# A nanobody against a DUF7041 domain-containing protein

Let us begin with an isoleucine. It sits on a helix of our target, a DUF7041 domain-containing protein from Hymenolepis diminuta, and all three CDR loops of the starting nanobody reach it. Nothing here is measured at the bench: structures and binding effects alike are computational predictions.

The target sequence, possibly one domain of the protein: MSNESELAVNAVVAPITYPILDPRNPYVWFRQVEKIWRLRVISKQKTMFQHVLSALSIVVAAQVIDIVDKAPEDKFYDTLKRAVISRLFDS

The starting nanobody: QVQLQESGGGLVQPGGSLRLSCAASGSDSSFDLGGWYRQAPGKQREPVAISIPEGLTLYAEPVKGRFTISRDNAQNKVYLQMNSLKPEDTAVYYCWLLQFSSGTRSWGQGTQVTVSS

This is the structural model for those sequences.
């Protein structure tokens, strides 16, 4: 890497790696993820929504999208969190 | 009002490839999420792939490694590259797009994909 690349490496924000969601304990998973976001100063509902959606199986994600597409944009994460917890407890 | 046009379906032999395209048109035809469902005869519709902003993607297990979803935000298009096709991939494929700001989800009419020797 060039000297400019070495100087820039310290400024690069590392990608977030989320824990695997255990369907038997989704509340613990959300607590862990919310702690990561607090430390990374991530608070936008849209950003949090997109990250959680990408961590779901496609079947669960598709079901959640059917539920949240009528929600206000400033409530997307809150609505998604409720839907995921409800879906996993029902199964 | 957003309208979706699918294309690229057809008949192909096992092991072949097809590229599906989904074009959005109409006023304010940008989108945040895009995806594909498929429905085989006599079966329920199932999700195949979802494109999420910032390059995030989800795939159904039977298609992982063989199908690739992509998007062109400037042209409001979503693509599904289907490689190593199998007879069980035979279905009508439906695209959909969703805008977060309006909560509006649009569906295409479907395109037939037939994989047969």
């Amino acid at each position: 890497m060039s000297n400019e690349s070495e100087l820039a490496v310290n400024a690069v924000v590392a990608p977030i790696t989320y824990p695997i969601l255990d369907p038997r304990n989704p509340y613990v998973w959300f607590r862990q993820v919310e702690k990561i976001w607090r430390l990374r100063v991530i608070s936008k509902q849209k950003t949090m929504f997109q990250h959680v959606l990408s961590a779901l199986s496609i079947v669960v994600a598709a079901q959640v999208i059917d539920i949240v597409d009528k929600a206000p944009e400033d409530k997307f994460y809150d609505t998604l969190k409720r839907a995921v917890i409800s879906r996993l407890f029902d199964s | 009002q957003v309208q979706l046009q699918e294309s690229g379906g057809g008949l192909v032999q096992p092991g072949g490839s097809l590229r599906l395209s989904c074009a959005a048109s109409g006023s304010d035809s940008s989108f945040d999420l895009g995806g594909w469902y498929r429905q085989a005869p006599g079966k329920q519709r199932e999700p195949v792939a979802i494109s999420i902003p910032e390059g995030l993607t989800l795939y159904a297990e039977p298609v992982k490694g063989r199908f690739t979803i992509s998007r062109d935000n400037a042209q409001n298009k979503v693509y599904l590259q289907m490689n190593s096709l199998k007879p069980e991939d035979t279905a009508v494929y439906y695209c959909w797009l969703l805008q977060f700001s309006s909560g509006t989800r649009s569906w295409g009419q479907g395109t037939q994909v037939t994989v047969s020797s």

We number each chain sequentially, with no antibody scheme. That isoleucine is the target's I65, touched by the binder's L33, I50 and W96. On one side of it, the binder's CDR2 lies across the target's Q50, L53, S54 and I58. On the other, CDR3 meets the target's F49, D66, D69 and F76. Each round modifies the running best and is compared with it.

Round 1. P53T and L56S, both in CDR2, are together predicted to be tolerated. Threonine touches the target's Q50 as proline does, and serine trades leucine's nonpolar contact with the target's S54 for a hydrogen bond. The binder's I52 gains a backbone hydrogen bond to Q50, while its L58 loses S54. These changes may cancel, and we keep the starting design.

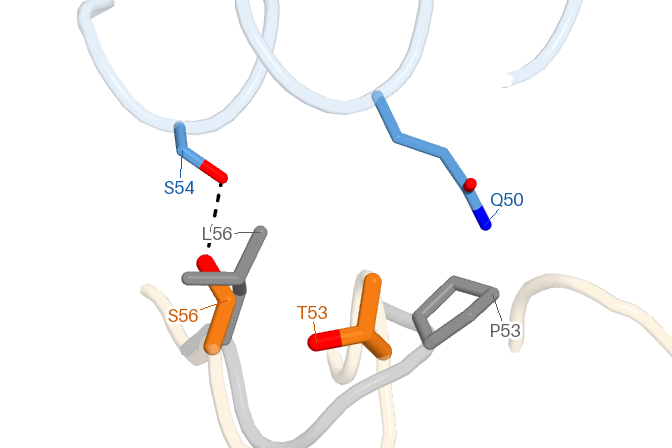
P53T and L56S beside the target's Q50 and S54, with old side chains in gray, new ones in orange and target residues in blue. In every panel, a dashed line is a polar contact in that particular model; the description keeps to bonds found in a majority of the models.

Round 2. R105K, in CDR3, is expected to leave affinity about the same. Lysine preserves arginine's salt bridge with the target's D66, so either positive side chain seems to serve. The starting design stays.

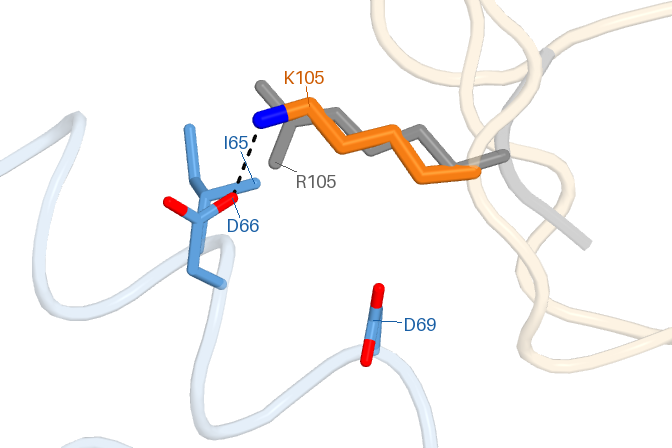
R105K with the target's I65, D66 and D69.

Round 3. With Y59F in CDR2 and L98N in CDR3, predicted binding hardly moves. Either ring at 59 only grazes the target's I58. Asparagine turns leucine's contact with the target's D69 into a hydrogen bond, but the binder's W96 loses I65 and its F100 loses Q50. A polar gain may be offsetting lost packing, and neither substitution is kept.

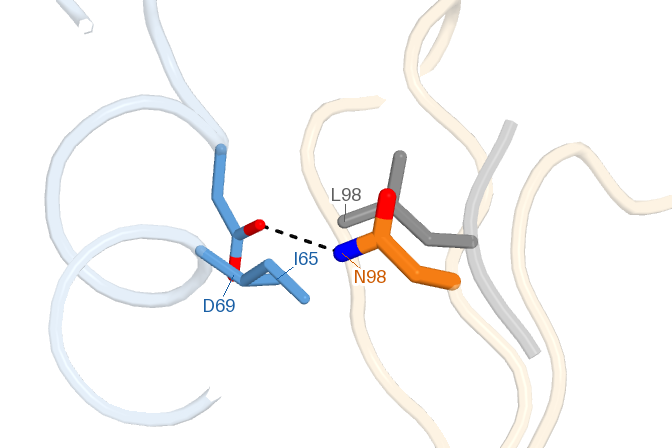
L98N with the target's I65 and D69.

Round 4. L56N, in CDR2, is expected to enhance affinity. Like leucine, asparagine rests against the target's S54, and the residue now adds a backbone hydrogen bond to it. Serine also bonded there in round 1, in a pair with no net gain, so having both the bond and the close fit may be what counts. This becomes the running best.

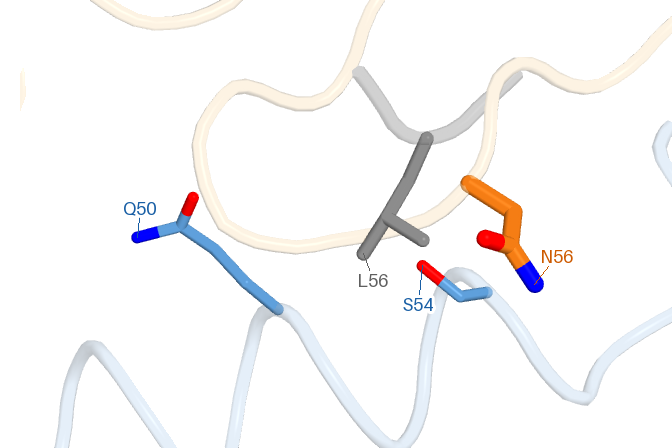
L56N with the target's Q50 and S54.

Round 5. Combining I50P and Y59F in CDR2 gives a far poorer predicted binder. The binder's I50 normally covers the target's I58, A62 and I65, but this variant cannot be placed reliably, so we have no new contacts to read. Y59F was part of a tolerated pair in round 3, which casts suspicion on proline, a residue that would shrink the hydrophobic contact and constrain the backbone. We discard both.

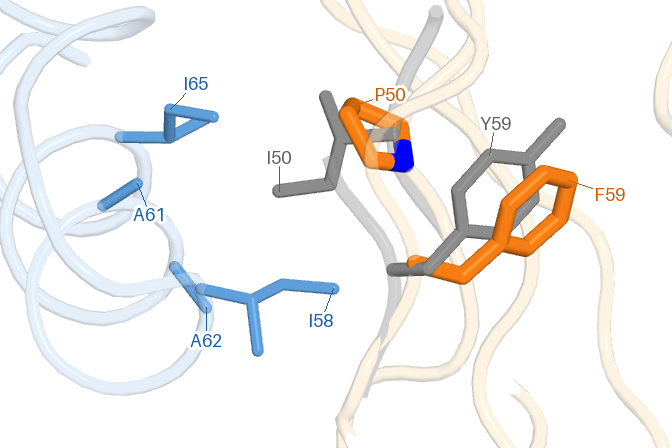
I50P and Y59F laid onto the earlier design's pose, with the target's I58, A61, A62 and I65.

Round 6. S102R, in CDR3, is predicted to be neutral. Neither serine nor arginine makes lasting contact with the target, so the added charge apparently finds no partner. The running best stands.

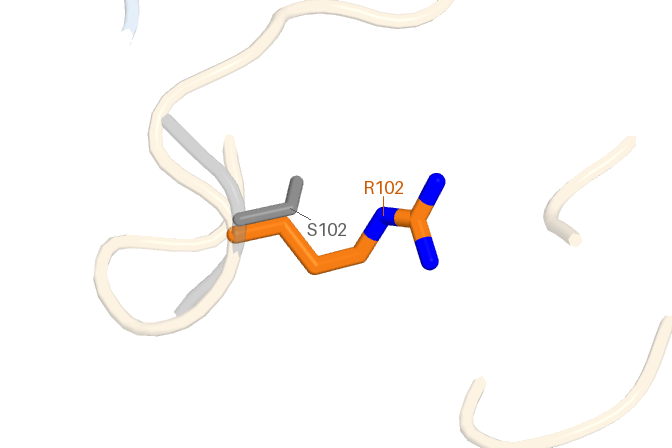
S102R, with no target residue near enough to be drawn.

Round 7. The CDR2 substitutions I52P and G55E are expected to reduce affinity sharply. Isoleucine at 52 lies against the target's Q50, L53 and S54, whereas proline only brushes them. Glutamate, replacing a glycine with little contact, reaches the target's Q50 and hydrogen-bonds to H51, and the binder's I50 gains A61. Those additions seem unable to repay the lost packing, though the pair leaves the cause open. Neither is kept.

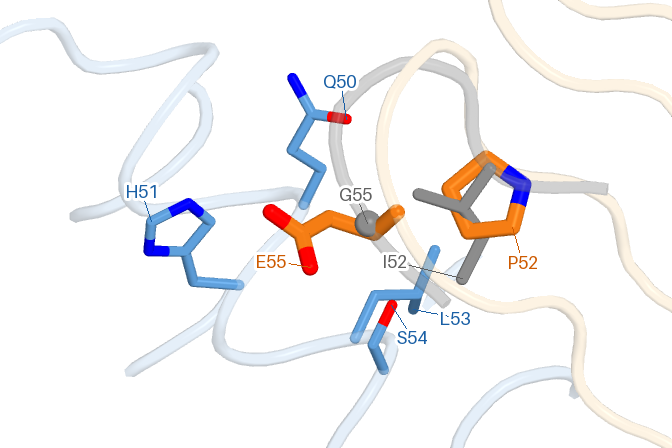
I52P and G55E with the target's Q50, H51, L53 and S54.

Round 8. For G55D in CDR2 with F100M in CDR3, the prediction is little change. Aspartate finds no stable partner. Methionine retains phenylalanine's contacts with the target's K46, F49, Q50 and F76, losing only E73, while the binder's D32 gains a salt bridge to K46. A large, flexible hydrophobic side chain can apparently stand in for the ring, but the running best is unchanged.

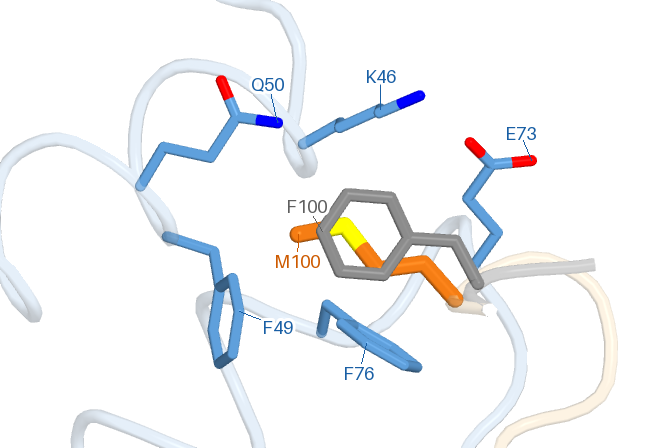
F100M with the target's K46, F49, Q50, E73 and F76.

Round 9. I50V and N56A, both in CDR2, are expected to hurt. Valine keeps the target's I58 but no longer reaches A62 or I65. Alanine gives up asparagine's hydrogen bond and most of its contact with the target's S54. Either shortening could explain the result, and we drop both.

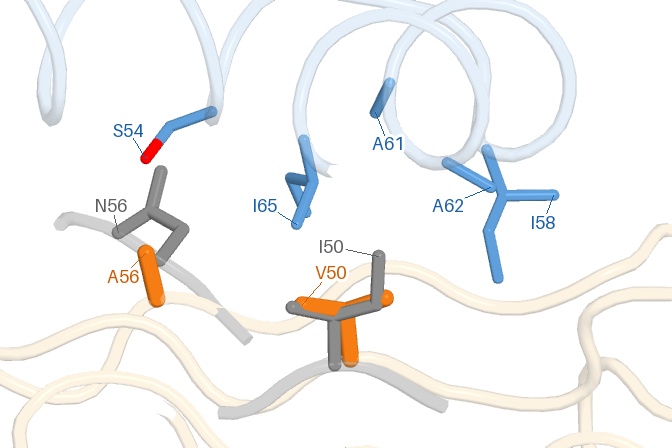
I50V and N56A with the target's S54, I58, A61, A62 and I65.

Round 10. I52V with G55S, again in CDR2, makes a poorer predicted binder. Valine holds the target's Q50 but loses L53 and S54. Serine adds a hydrogen bond to S54 that glycine lacks, and the binder's D32 pairs with the target's K46. As in round 7, new polar contacts appear not to compensate for a smaller residue at 52. The pair is set aside.

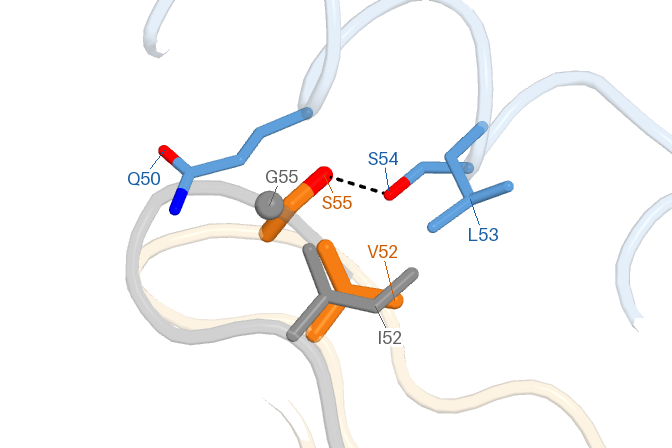
I52V and G55S with the target's Q50, L53 and S54.

Round 11. L58S in CDR2 and T104H in CDR3 are together predicted to be damaging. The binder's L58 spans the target's S54 and I58, while serine reaches only I58. Threonine and histidine at 104 both just skim the target's D69, so the lost leucine surface is the likelier cause. We keep neither.

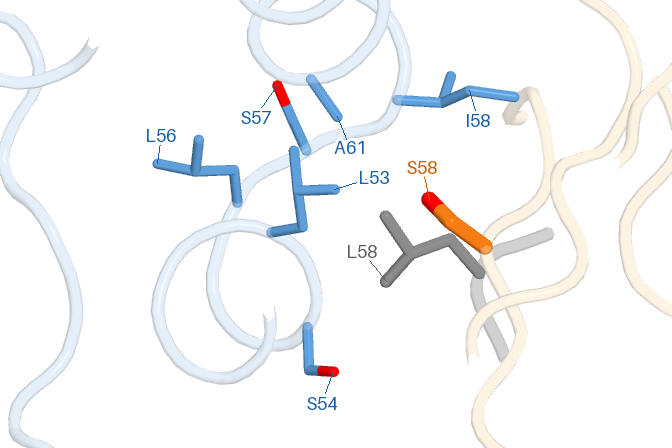
L58S with nearby target residues, including L53, S54 and I58.

Round 12. Introducing L33K in CDR1 and N56T in CDR2 is expected to hurt badly. In the running best, the binder's L33 sits against the target's F49 and I65, and its N56 bonds to S54. The variant has no trustworthy placement. Burying a charge among hydrophobic residues is a plausible cause, but losing asparagine may contribute too. Both are dropped.

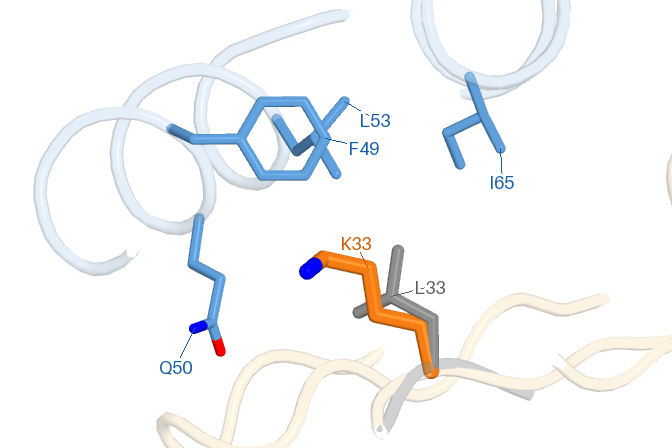
L33K laid onto the earlier design's pose, with the target's F49, Q50, L53 and I65.

Round 13. G103R and R105K, both in CDR3, are predicted to be advantageous. Glycine only grazes the target's D69 and K70, but arginine stretches along A71 and F76 and hydrogen-bonds to the A71 backbone. Lysine keeps the D66 salt bridge, although binder positions 105 and 50 both lose touch with I65. Since R105K alone was neutral in round 2, the new arginine probably supplies the gain. Both enter the running best.

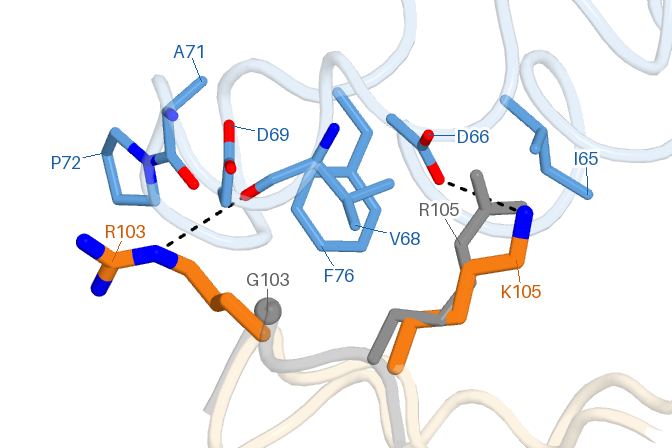
G103R and R105K with nearby target residues, including I65, D66, A71 and F76.

Round 14. E54R and L58Y, in CDR2, are predicted to be severely damaging. The binder's E54 hydrogen-bonds to the target's T47 and, through its backbone, to Q50 and H51, while the binder's L58 covers S54 and I58. No dependable pose emerges for the variant. Charge reversal could disrupt that network, or tyrosine could crowd the surface, and we cannot tell which. Neither goes forward.

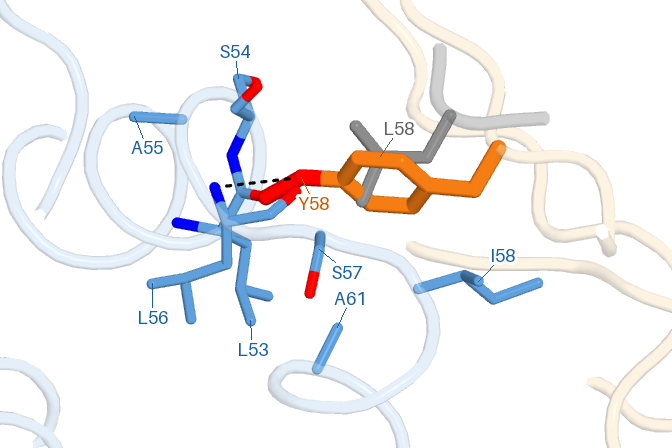
L58Y with nearby target residues, including L53, S54, I58 and A61.

Round 15. F31Y in CDR1 with L98Y in CDR3 yields a better predicted binder. Neither ring at 31 engages the target steadily. At 98, leucine by now touches only the target's V68, whereas tyrosine spans F49, I65 and V68 and hydrogen-bonds to the V68 backbone. Several contacts shift elsewhere, but filling this hydrophobic patch is the likeliest explanation. Both substitutions join the running best.

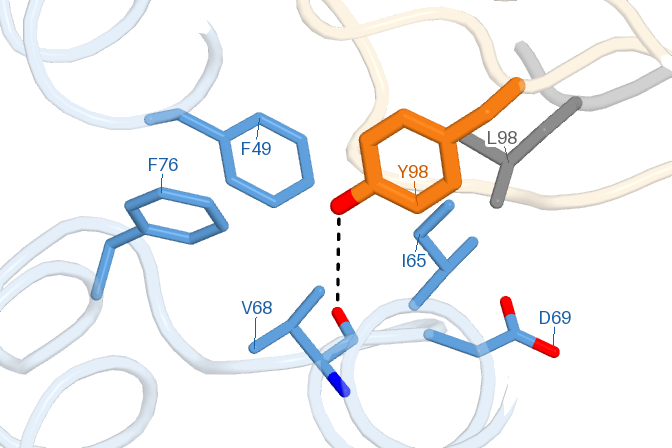
L98Y with the target's F49, I65, V68, D69 and F76.

Round 16. G34A in CDR1 and Y98F in CDR3 are predicted to be tolerated. Position 34 stays clear of the target. Phenylalanine loses tyrosine's hydrogen bond, keeps the target's F49, I65 and V68, and adds F76. Elsewhere, the binder's L33 gains L53 and its I50 loses A61 and I65. The ring seems to matter more than the hydroxyl, and the running best stays.

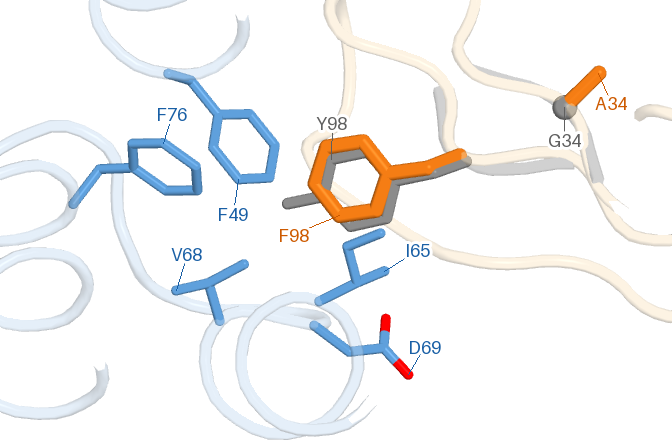
Y98F and G34A with the target's F49, I65, V68, D69 and F76.

Round 17. P53T, alone in CDR2, is expected to reduce affinity. Both residues have only fleeting contact with the target's Q50, so the local picture explains little. The binder's I52 regains S54, but its L33 loses Q50 and its Y98 loses I65. Proline may help shape the loop in this design, although the same substitution was tolerated alongside L56S in round 1. We retain proline.

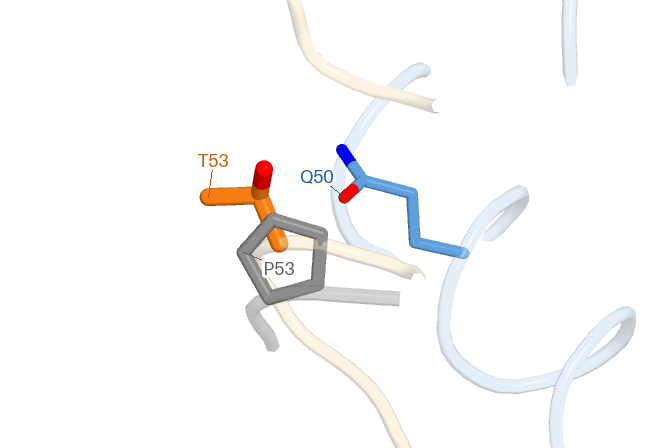
P53T with the target's Q50.

Round 18. G34A in CDR1 and S101N in CDR3 should leave predicted affinity much as it is. Neither position holds a steady target contact before or after, which fits that result. The binder's K105 slips away from the target's I65 at no evident cost. Neither substitution is adopted.

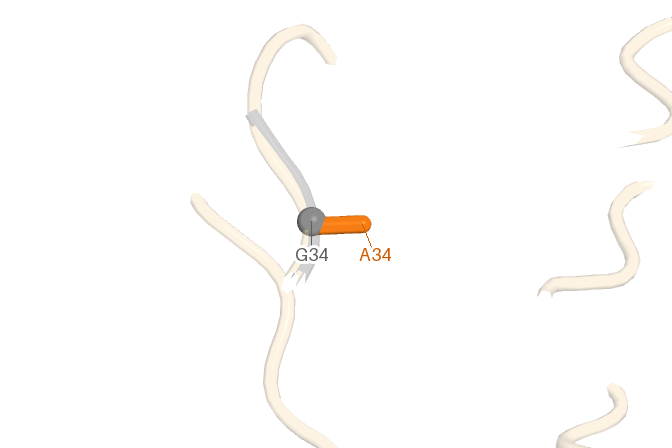
G34A, with no target residue near enough to be drawn.

The overall best is the round 15 design, carrying F31Y, L56N, L98Y, G103R and R105K. It is a far better predicted binder than the start, and its interface is modelled with confidence.

Its sequence: QVQLQESGGGLVQPGGSLRLSCAASGSDSSYDLGGWYRQAPGKQREPVAISIPEGNTLYAEPVKGRFTISRDNAQNKVYLQMNSLKPEDTAVYYCWLYQFSSRTKSWGQGTQVTVSS

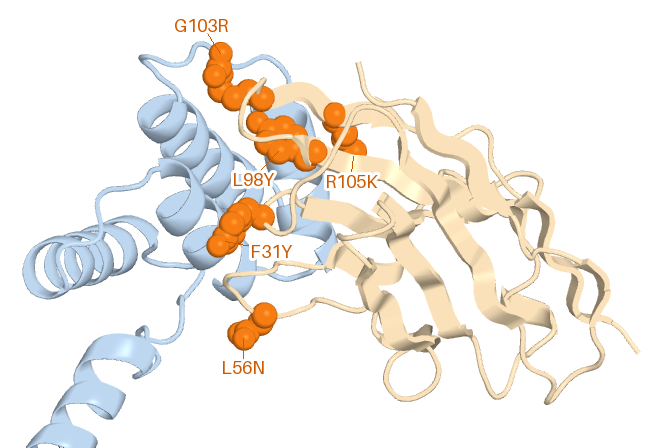
The whole final complex, with the target in pale blue, the binder in pale orange and side chains that differ from the start as orange spheres.

So what does this target want? The predictions favor broad hydrophobic coverage of its helices. The binder's I50 covers the target's I58, A61, A62 and I65, while its I52 meets Q50 and L53. The binder's L33, L58 and W96, with framework Y37 and P47, extend that surface. An aromatic ring at binder position 98 suits the target's F49, I65 and V68, and a large hydrophobic residue at 100 suits F49 and F76.

Around that core, the predictions favor well-placed polar groups on the binder: E54 by the target's T47, asparagine at 56 against S54, arginine at 103 reaching the A71 backbone, and either lysine or arginine at 105 for D66.

They disfavor replacing the binder's P53 with threonine in the final design. With less certainty, because these changes came in pairs, they also disfavor proline or valine at 50 and 52, lysine at 33, serine or tyrosine at 58, arginine at 54, and alanine or threonine at 56. Substitutions at 34, 101 and 102, which make no steady contact, offer no predicted gain. Above all, the predictions favor adding hydrogen bonds while preserving the packing around them.